# Reading an antibody interface on Arabidopsis At4g17700

The surface this binder covers takes in a helix near the target's N terminus, parts of neighbouring strands and an exposed loop, with charged side chains scattered among aliphatic and aromatic ones. The target is the uncharacterized protein At4g17700 from Arabidopsis thaliana, and the binder is an antibody Fv. Every structure and binding outcome here comes from computation rather than experiment.

Target sequence: MEEYEFLVRVREAGGFDIEHLMDTKPSSCVIGCREFDNNDDYNAHIVLFARMGIHKYNMIQGTNLQLSCVEKYNYRSPRVYSAFYITLIAKDPDACNSLVTFQTRVVEEGFNMTKLSCNIARPKPGPQENAALPRHSVDLEPVDVFYKGSLPEWPPEDAFNDNI

Starting binder: VH: EVQLVESGGGVVQPGRSLRLSCSASGFRFTDYAMSWVRQAPGKGLEWVAYINYEGSNKWYADSVKGRFTISRDNSKNTLFLQMDSLRPEDTGVYFCARERDYEWFDYWGQGTPVTVSS VL: DIQMTQSPSSLSASVGDRVTITCRASQGIYSWLTWYQQTPGKAPKLLIYSASTLETGVPSRFSGSGSGTDYTFTISSLQPEDIATYYCQQPYNLPYTFGQGTKLQIT

Here is the predicted structure of the unmutated complex.
């Protein structure tokens, strides 16, 4: 299977739930799927990106979702950028701490996080019945403490209405 | 500043050959896939060819397969398009474009004109 | 091959008008859509990628939206410098294909 044909299948699946495609991945394709593990020294980049997605959603929708945990992420890292498809659990304090499975796509361009952008930030379409909290939370500093580059540019408001 | 400068265009008779060059500067050329895109006079844009950052993968539009060859010399920061067996319908302005590896064209050159007339 | 159909093929509008251009793909492209601006005699310039994300330095009067097969490009308040031809393009699958273009003129 050619790399671009595999990328089409990933894009059809929306990029977040692709584990079933990985048996057909060509060796030339730079795509990984990871279960998130808090014991990997907080995996700070992924949690930072998850918080960016939630923050963007909250600012546009007027909500107060909070990160509870990251479940998994998929990434594609060609030479000059990395795209991350992150599945996470958010908590809504204004809805009796209800849990929401949430999806965000964050792209890192250049070296040392020179430019970050969030293209998708939304509750996962469909039923929200399978959310679970991890055994412990990740303590994170604010984005501006970690980030050495320019602050992320905000996409247009209708970007939150994308369907996969 | 990213710059892409095409050259090698001209007027040729059908069946002849041309070689286009695109000189890149202002970025690390070896990190980017590249494409050629053409525009017939008064017409829209048509993708012609793709090459990945190391030159190991090449793709062509059906209209040019077997006649055109894309290549790159990463030591000279130069992209090439060898155009053999040229036809009148190959007439147009040829742009080199930097791409995000199967995603979008974020920088374009000024284009070089090619005219194939009998 | 994925066909991209733009509408209208040309239009005229006044400074300050809201301008809308549509692009329809022959199949779902999952928001993998770009918009380019080409001023007369110049190379195309990237305006919008991923259907709705503005490229750095692009004025906020430009926007994009849509999903599935139907995508929209909008200029909220037309300016004289916006005279150009606008192209949608899908980078979803090879071969990359462009819409036929929309020529925008100011009355």
């Amino acid at each position: 299977m050619e790399e671009y044909e595999f990328l089409v299948r990933v894009r059809e699946a929306g990029g977040f739930d692709i584990e079933h495609l990985m048996d057909t991945k060509p060796s030339s394709c730079v795509i990984g799927c990871r279960e998130f593990d808090n014991n990997d020294d907080y995996n700070a980049h992924i949690v930072l990106f998850a918080r960016m997605g939630i923050h963007k959603y909250n600012m546009i929708q007027g909500t107060n979702l909070q990160l509870s945990c990251v479940e998994k992420y998929n990434y594609r890292s060609p030479r000059v950028y990395s795209a991350f498809y992150i599945t996470l659990i958010a908590k809504d304090p204004d809805a009796c701490n209800s849990l929401v499975t949430f999806q965000t796509r964050v792209v890192e361009e250049g070296f040392n996080m020179t430019k970050l952008s969030c293209n998708i930030a939304r509750p996962k379409p469909g039923p929200q019945e399978n959310a679970a909290l991890p055994r412990h939370s990740v303590d994170l500093e604010p984005v501006d403490v970690f980030y050495k580059g320019s602050l992320p540019e905000w996409p247009p408001e209708d970007a939150f209405n994308d369907n996969i | 500043e990213v710059q892409l400068v095409e050259s090698g265009g001209g007027v040729v008779q059908p069946g002849r050959s041309l070689r286009l060059s695109c000189s890149a500067s202002g970025f690390r050329f070896t990190d980017y896939a590249m494409s050629w895109v053409r525009q017939a006079p008064g017409k829209g844009l048509e993708w012609v060819a793709y090459i990945n950052y190391e030159g190991s993968n090449k793709w062509y539009a059906d209209s040019v397969k077997g006649r055109f060859t894309i290549s790159r010399d990463n030591s000279k920061n130069t992209l090439f398009l060898q155009m053999d067996s040229l036809r009148p319908e190959d007439t147009g302005v040829y742009f080199c474009a930097r791409e995000r590896d199967y995603e979008w064209f974020d920088y374009w050159g000024q284009g070089t004109p090619v005219t194939v007339s009998s | 091959d994925i066909q991209m159909t733009q509408s209208p093929s040309s239009l005229s509008a006044s400074v300050g008008d809201r301008v809308t251009i549509t692009c329809r793909a022959s199949q779902g492209i999952y928001s993998w859509l770009t918009w380019y601006q080409q001023t007369p005699g110049k190379a195309p310039k990237l305006l919008i990628y991923s259907a709705s994300t503005l490229e750095t330095g692009v004025p906020s009067r430009f926007s994009g939206s849509g999903s599935g097969t139907d995508y929209t490009f909008t200029i909220s308040s037309l300016q004289p410098e916006d005279i150009a031809t606008y192209y949608c393009q899908q980078p979803y699958n090879l071969p990359y294909t462009f819409g036929q273009g929309t020529k925008l003129q100011i009355t």

Numbering runs sequentially along each chain, not by an antibody scheme, and binder residues are marked VH or VL. Each mutant is compared with the parent sequence, meaning the best design so far.

## 1. VH N52M and VL Y92W

Would you expect VH N52M with VL Y92W to loosen this binder's hold on the target? Yes, the predicted hold is far looser, and the parent sequence stays.

VH Asn52 has no steady contact, but VL Tyr92 rests against target Val8 and Arg11, with a backbone hydrogen bond to Arg11 and another hydrogen bond to Glu12. Tryptophan is bulkier and lacks the hydroxyl, which may matter. The mutant cannot be placed reliably, however, and either change could be responsible.

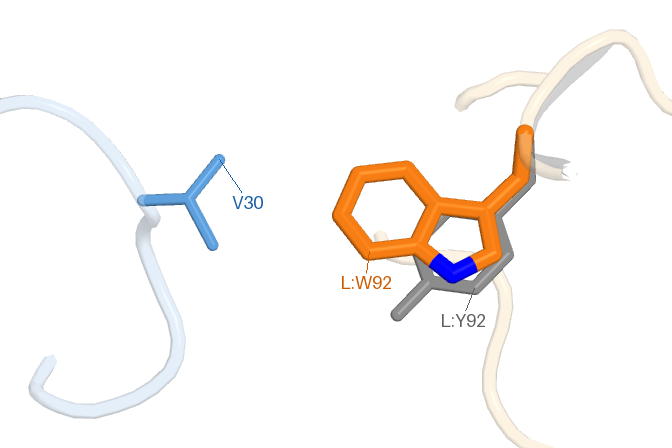
VL Y92W with the old binder laid onto the new pose, showing the old side chain in gray, the new in orange and target Val30 in blue. In every panel, a dashed line is a polar contact in that particular model; a bond that most other predictions lack is treated as absent in the text.

## 2. VH N52R and VL Y49I

Can you tell me whether VH N52R with VL Y49I damages the interface? Yes, binding is predicted to suffer, so neither change stays.

VH Arg52 gains a salt bridge to target Glu3 but also approaches target Arg76, where repulsion may offset the gain. In the framework, VL Ile49 gives up the tyrosine's faint contact with target Asn119. The binder shifts and trades contacts elsewhere, gaining a salt bridge to target Arg105 and losing one to Arg79, so no single cause stands out.

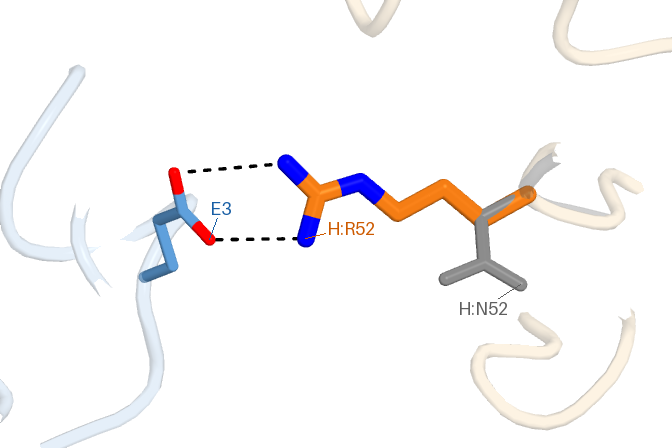
VH N52R beside target Glu3, with the old binder overlaid on the new pose.

## 3. VH Y102Q

Would you expect VH Y102Q to help this binder engage the target? No, it is predicted to hinder engagement severely, and the tyrosine stays.

VH Tyr102, in CDR-H3, lies against Glu3, Tyr4 and Leu7 of the target helix and makes a backbone hydrogen bond to Arg11. With glutamine, no dependable pose emerges. This lone change suggests that the helix needs a broad ring against it, which a flexible polar side chain cannot replace.

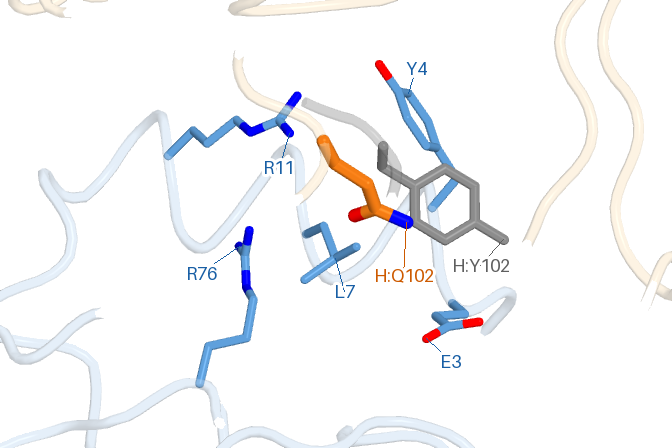
VH Y102Q among target Glu3, Tyr4, Leu7, Arg11 and Arg76.

## 4. VH T30S and N52K

Would you expect VH T30S with N52K to loosen the hold? No, the computed hold tightens slightly, and this mutant becomes the parent sequence.

VH Thr30 only grazes target Arg79, whereas in the shifted pose VH Ser30 makes a backbone hydrogen bond to it. VH Lys52, in CDR-H2, adds a salt bridge to target Glu3 without arginine's close approach to Arg76. Either change could supply the small gain.

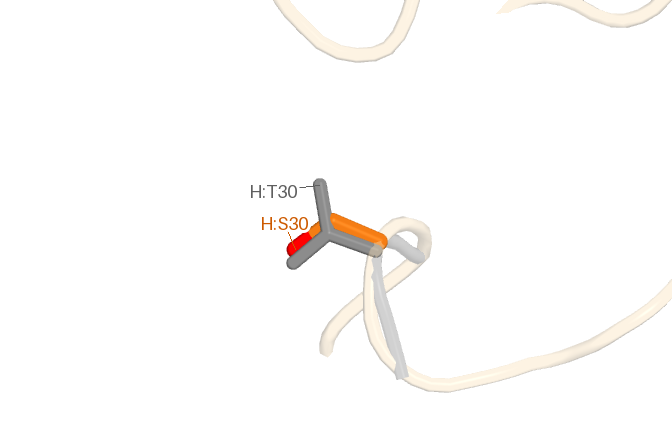
VH T30S with the old binder overlaid on the new pose and no target residue near enough to draw.

## 5. VH D31E and K52N

Could you say whether VH D31E with K52N damages the interface? Yes, predicted binding suffers greatly, and both changes are dropped.

In the parent sequence, VH Asp31 leans on target Arg79 and pairs with its charge, while VH Lys52 pairs with target Glu3. Glutamate keeps its charge but reaches farther, and asparagine cannot form a salt bridge. The mutant has no trustworthy pose. Since the starting binder docks with VH Asn52, losing lysine seems an incomplete explanation.

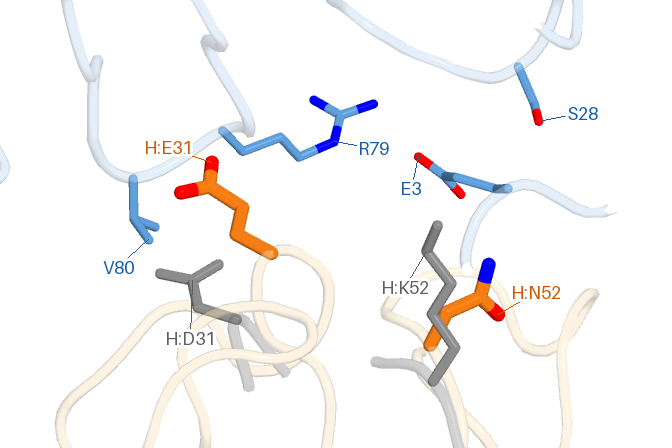
VH D31E and K52N with target Glu3, Ser28, Arg79 and Val80.

## 6. VH S30D and D31F

Should VH S30D with D31F help the binder engage? No, modelled engagement seems about the same, so the parent sequence stands.

VH Asp30 keeps the backbone hydrogen bond to target Arg79. VH Phe31 gives up the salt bridge but lies against both target Arg79 and Val80, and a little packing appears elsewhere. Added surface contact may be compensating for the lost charge pair.

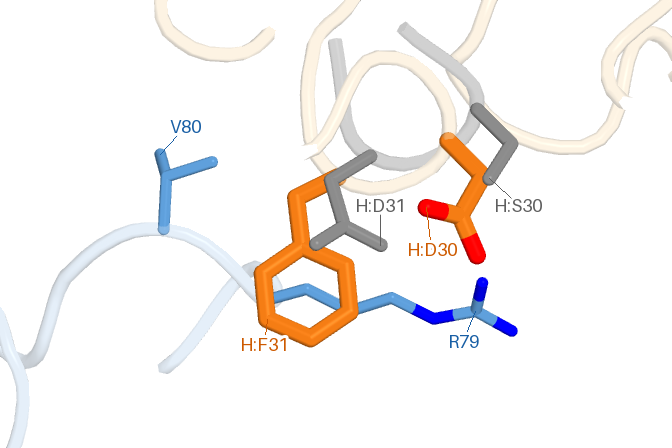
VH S30D and D31F beside target Arg79 and Val80.

## 7. VH D101S

Would you expect VH D101S to loosen the binder's grip? Yes, the predicted grip is much weaker, and the aspartate is retained.

VH Asp101 sits near the like charge of target Glu3, which might look like a liability. Yet it also forms a salt bridge and a backbone hydrogen bond with target Arg76 and touches Pro78. With the short, neutral serine, the binder finds no convincing placement. The pairing with target Arg76 probably outweighs any repulsion.

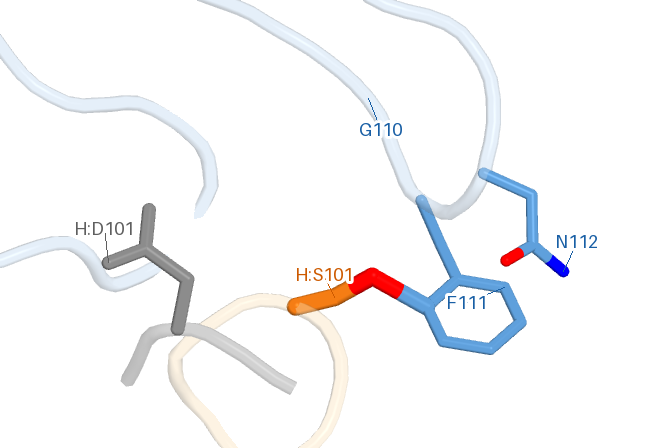
VH D101S with target Gly110, Phe111 and Asn112, the old binder overlaid on the new pose.

## 8. VH K52N and E54M

Can you tell me whether VH K52N with E54M harms the interface? Yes, binding is expected to suffer badly, and the parent sequence is kept.

The salt bridge from VH Lys52 to target Glu3 is again removed, while VH Glu54 has no steady contact to lose. That points toward the lysine, but with paired changes and an uncertain pose, the contacts do not explain so large a fall.

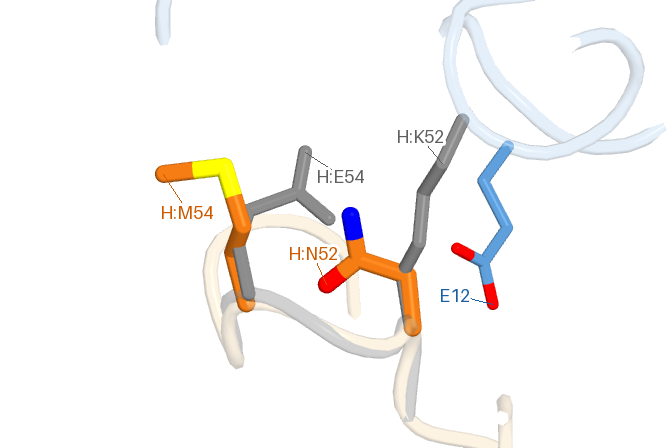
VH K52N and E54M with target Glu12, the old binder overlaid on the new pose.

## 9. VH Y32W and W59Y

Would you expect VH Y32W with W59Y to help the binder engage? Yes, it is predicted to help, and both changes enter the parent sequence.

VH Trp32 covers target Val80, as the tyrosine does. VH Tyr59 preserves contact with target Glu2 and Tyr4 and adds a hydrogen bond to Glu2, a natural partner for a hydroxyl. As the pose shifts, VH Tyr102 gains a hydrogen bond to target Glu3, VH Lys52 and Arg100 add packing, and VH Asp31 loses its salt bridge. The benefit may come from either change or from the resettling they bring.

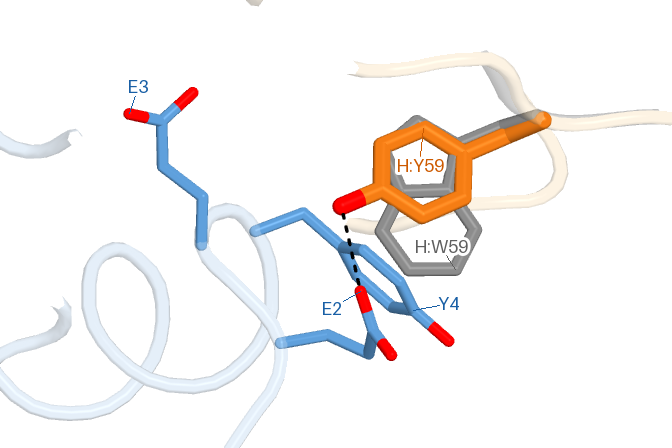
VH W59Y beside target Glu2, Glu3 and Tyr4, with the old binder overlaid on the new pose.

## 10. VH D31S and Y59W

Do you expect VH D31S with Y59W to loosen the hold? Yes, the computed hold loosens sharply, so neither is carried forward.

Serine offers target Arg79 less surface than VH Asp31 and no charge, while tryptophan lacks the hydroxyl that VH Tyr59 offers target Glu2. No reliable pose results. Earlier designs accommodate both VH Trp59 and a neutral VH Phe31, so the size of the loss remains unexplained.

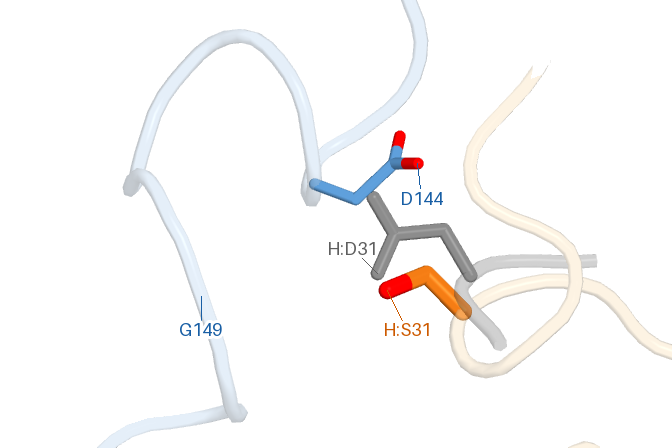
VH D31S with target Asp144 and Gly149, the old binder overlaid on the new pose.

## 11. VH Y53F and VL W32H

Could you tell me whether VH Y53F with VL W32H damages the interface? Yes, predicted binding is far worse, and the parent sequence stays.

VH Tyr53 rests on target Pro78 and Arg79, and VL Trp32 on target Arg11. One change removes a hydroxyl, and the other shrinks an aromatic face well suited to arginine. Either might matter, and the mutant's placement is too uncertain to separate them.

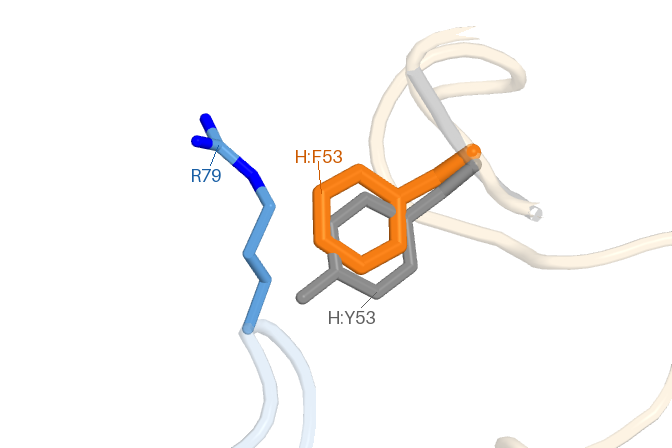
VH Y53F near target Arg79, with the old binder overlaid on the new pose.

## 12. VH W32L and R100L

Would you expect VH W32L with R100L to aid engagement? No, modelled engagement weakens, and both changes are set aside.

VH Leu32 still touches target Val80. VH Leu100 contacts target Tyr81 and Glu109, but loses arginine's contact with Val80 and its salt bridge to Glu109. Leaving that acid beside a hydrocarbon is plausibly costly. The binder also moves, with VH Ser30 losing its hydrogen bond and VH Asp31 regaining its salt bridge, which blurs the cause.

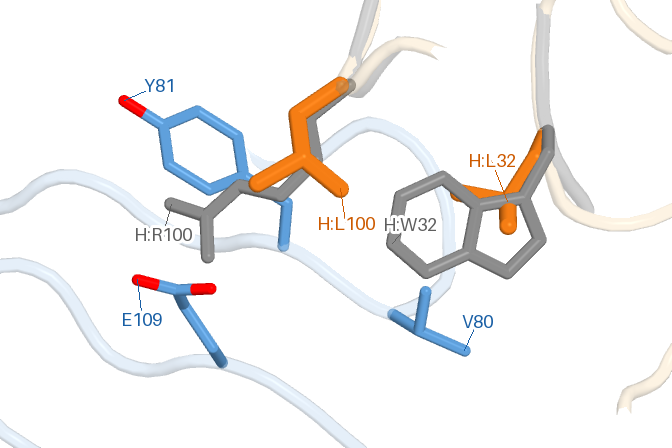
VH W32L and R100L with target Val80, Tyr81 and Glu109, the old binder overlaid on the new pose.

## 13. VH K52H

Would you expect VH K52H to loosen the hold? Yes, the predicted hold loosens, so lysine remains.

VH Lys52 lies against target Glu3 and pairs with its charge, whereas the shorter, mostly neutral histidine hardly reaches it. The hydrogen bond from VH Tyr102 to that glutamate also disappears. New salt bridges from VH Asp31 and Glu54 to target Arg79 apparently do not make up the difference.

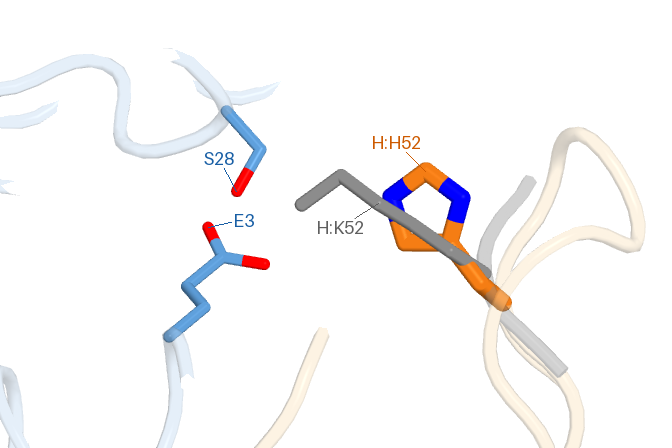
VH K52H beside target Glu3 and Ser28.

## 14. VL W32Y and P91Y

Can you say whether VL W32Y with P91Y damages the interface? No, binding is predicted to benefit slightly, and both changes are kept.

VL Tyr32 takes over tryptophan's contact with target Arg11, and VL Tyr91 keeps the backbone hydrogen bond that proline makes to the same residue. These unchanged contacts do not explain the small gain.

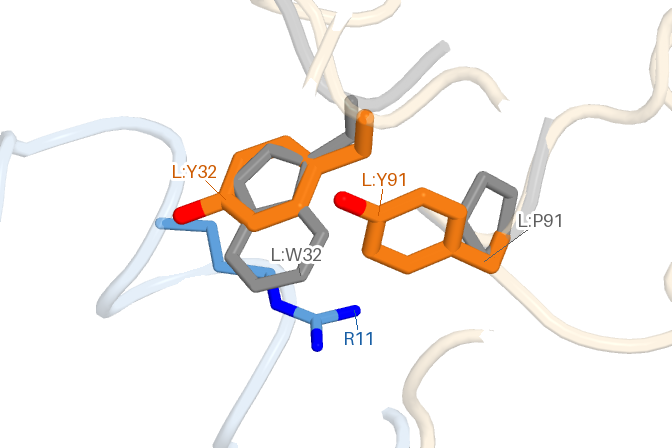
VL W32Y and P91Y around target Arg11.

## What the target wants

Mutant 14 is the best design overall, with predicted binding far better than at the start. It carries VH T30S, Y32W, N52K and W59Y, plus VL W32Y and P91Y.

Final binder: VH: EVQLVESGGGVVQPGRSLRLSCSASGFRFSDWAMSWVRQAPGKGLEWVAYIKYEGSNKYYADSVKGRFTISRDNSKNTLFLQMDSLRPEDTGVYFCARERDYEWFDYWGQGTPVTVSS VL: DIQMTQSPSSLSASVGDRVTITCRASQGIYSYLTWYQQTPGKAPKLLIYSASTLETGVPSRFSGSGSGTDYTFTISSLQPEDIATYYCQQYYNLPYTFGQGTKLQIT

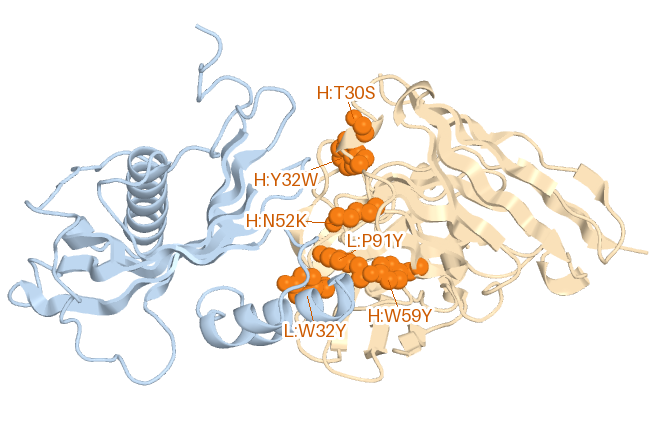
The final complex, with the target in pale blue, the binder in pale orange and side chains that differ from the start as orange spheres.

The clearest preferences come from single changes. The predictions favor tyrosine at VH 102 against the target helix, aspartate at VH 101 against target Arg76, and lysine at VH 52 reaching target Glu3.

With less certainty, because the changes come in pairs, they favor VH Arg100 opposite target Glu109, VH Tyr59 at target Glu2 and Tyr4, and aromatic VH Trp32 and Tyr53 over the target loop bearing Arg79 and Val80. Around target Arg11, they favor tyrosines at VL 32, 91 and 92. VH 30 and 31 allow some variety, although the mutants with glutamate or serine at VH 31 fare poorly.

The predictions argue against neutralizing the charges at VH 52, 100 and 101, replacing large contact rings with smaller side chains, or bringing a positive charge close to target Arg76.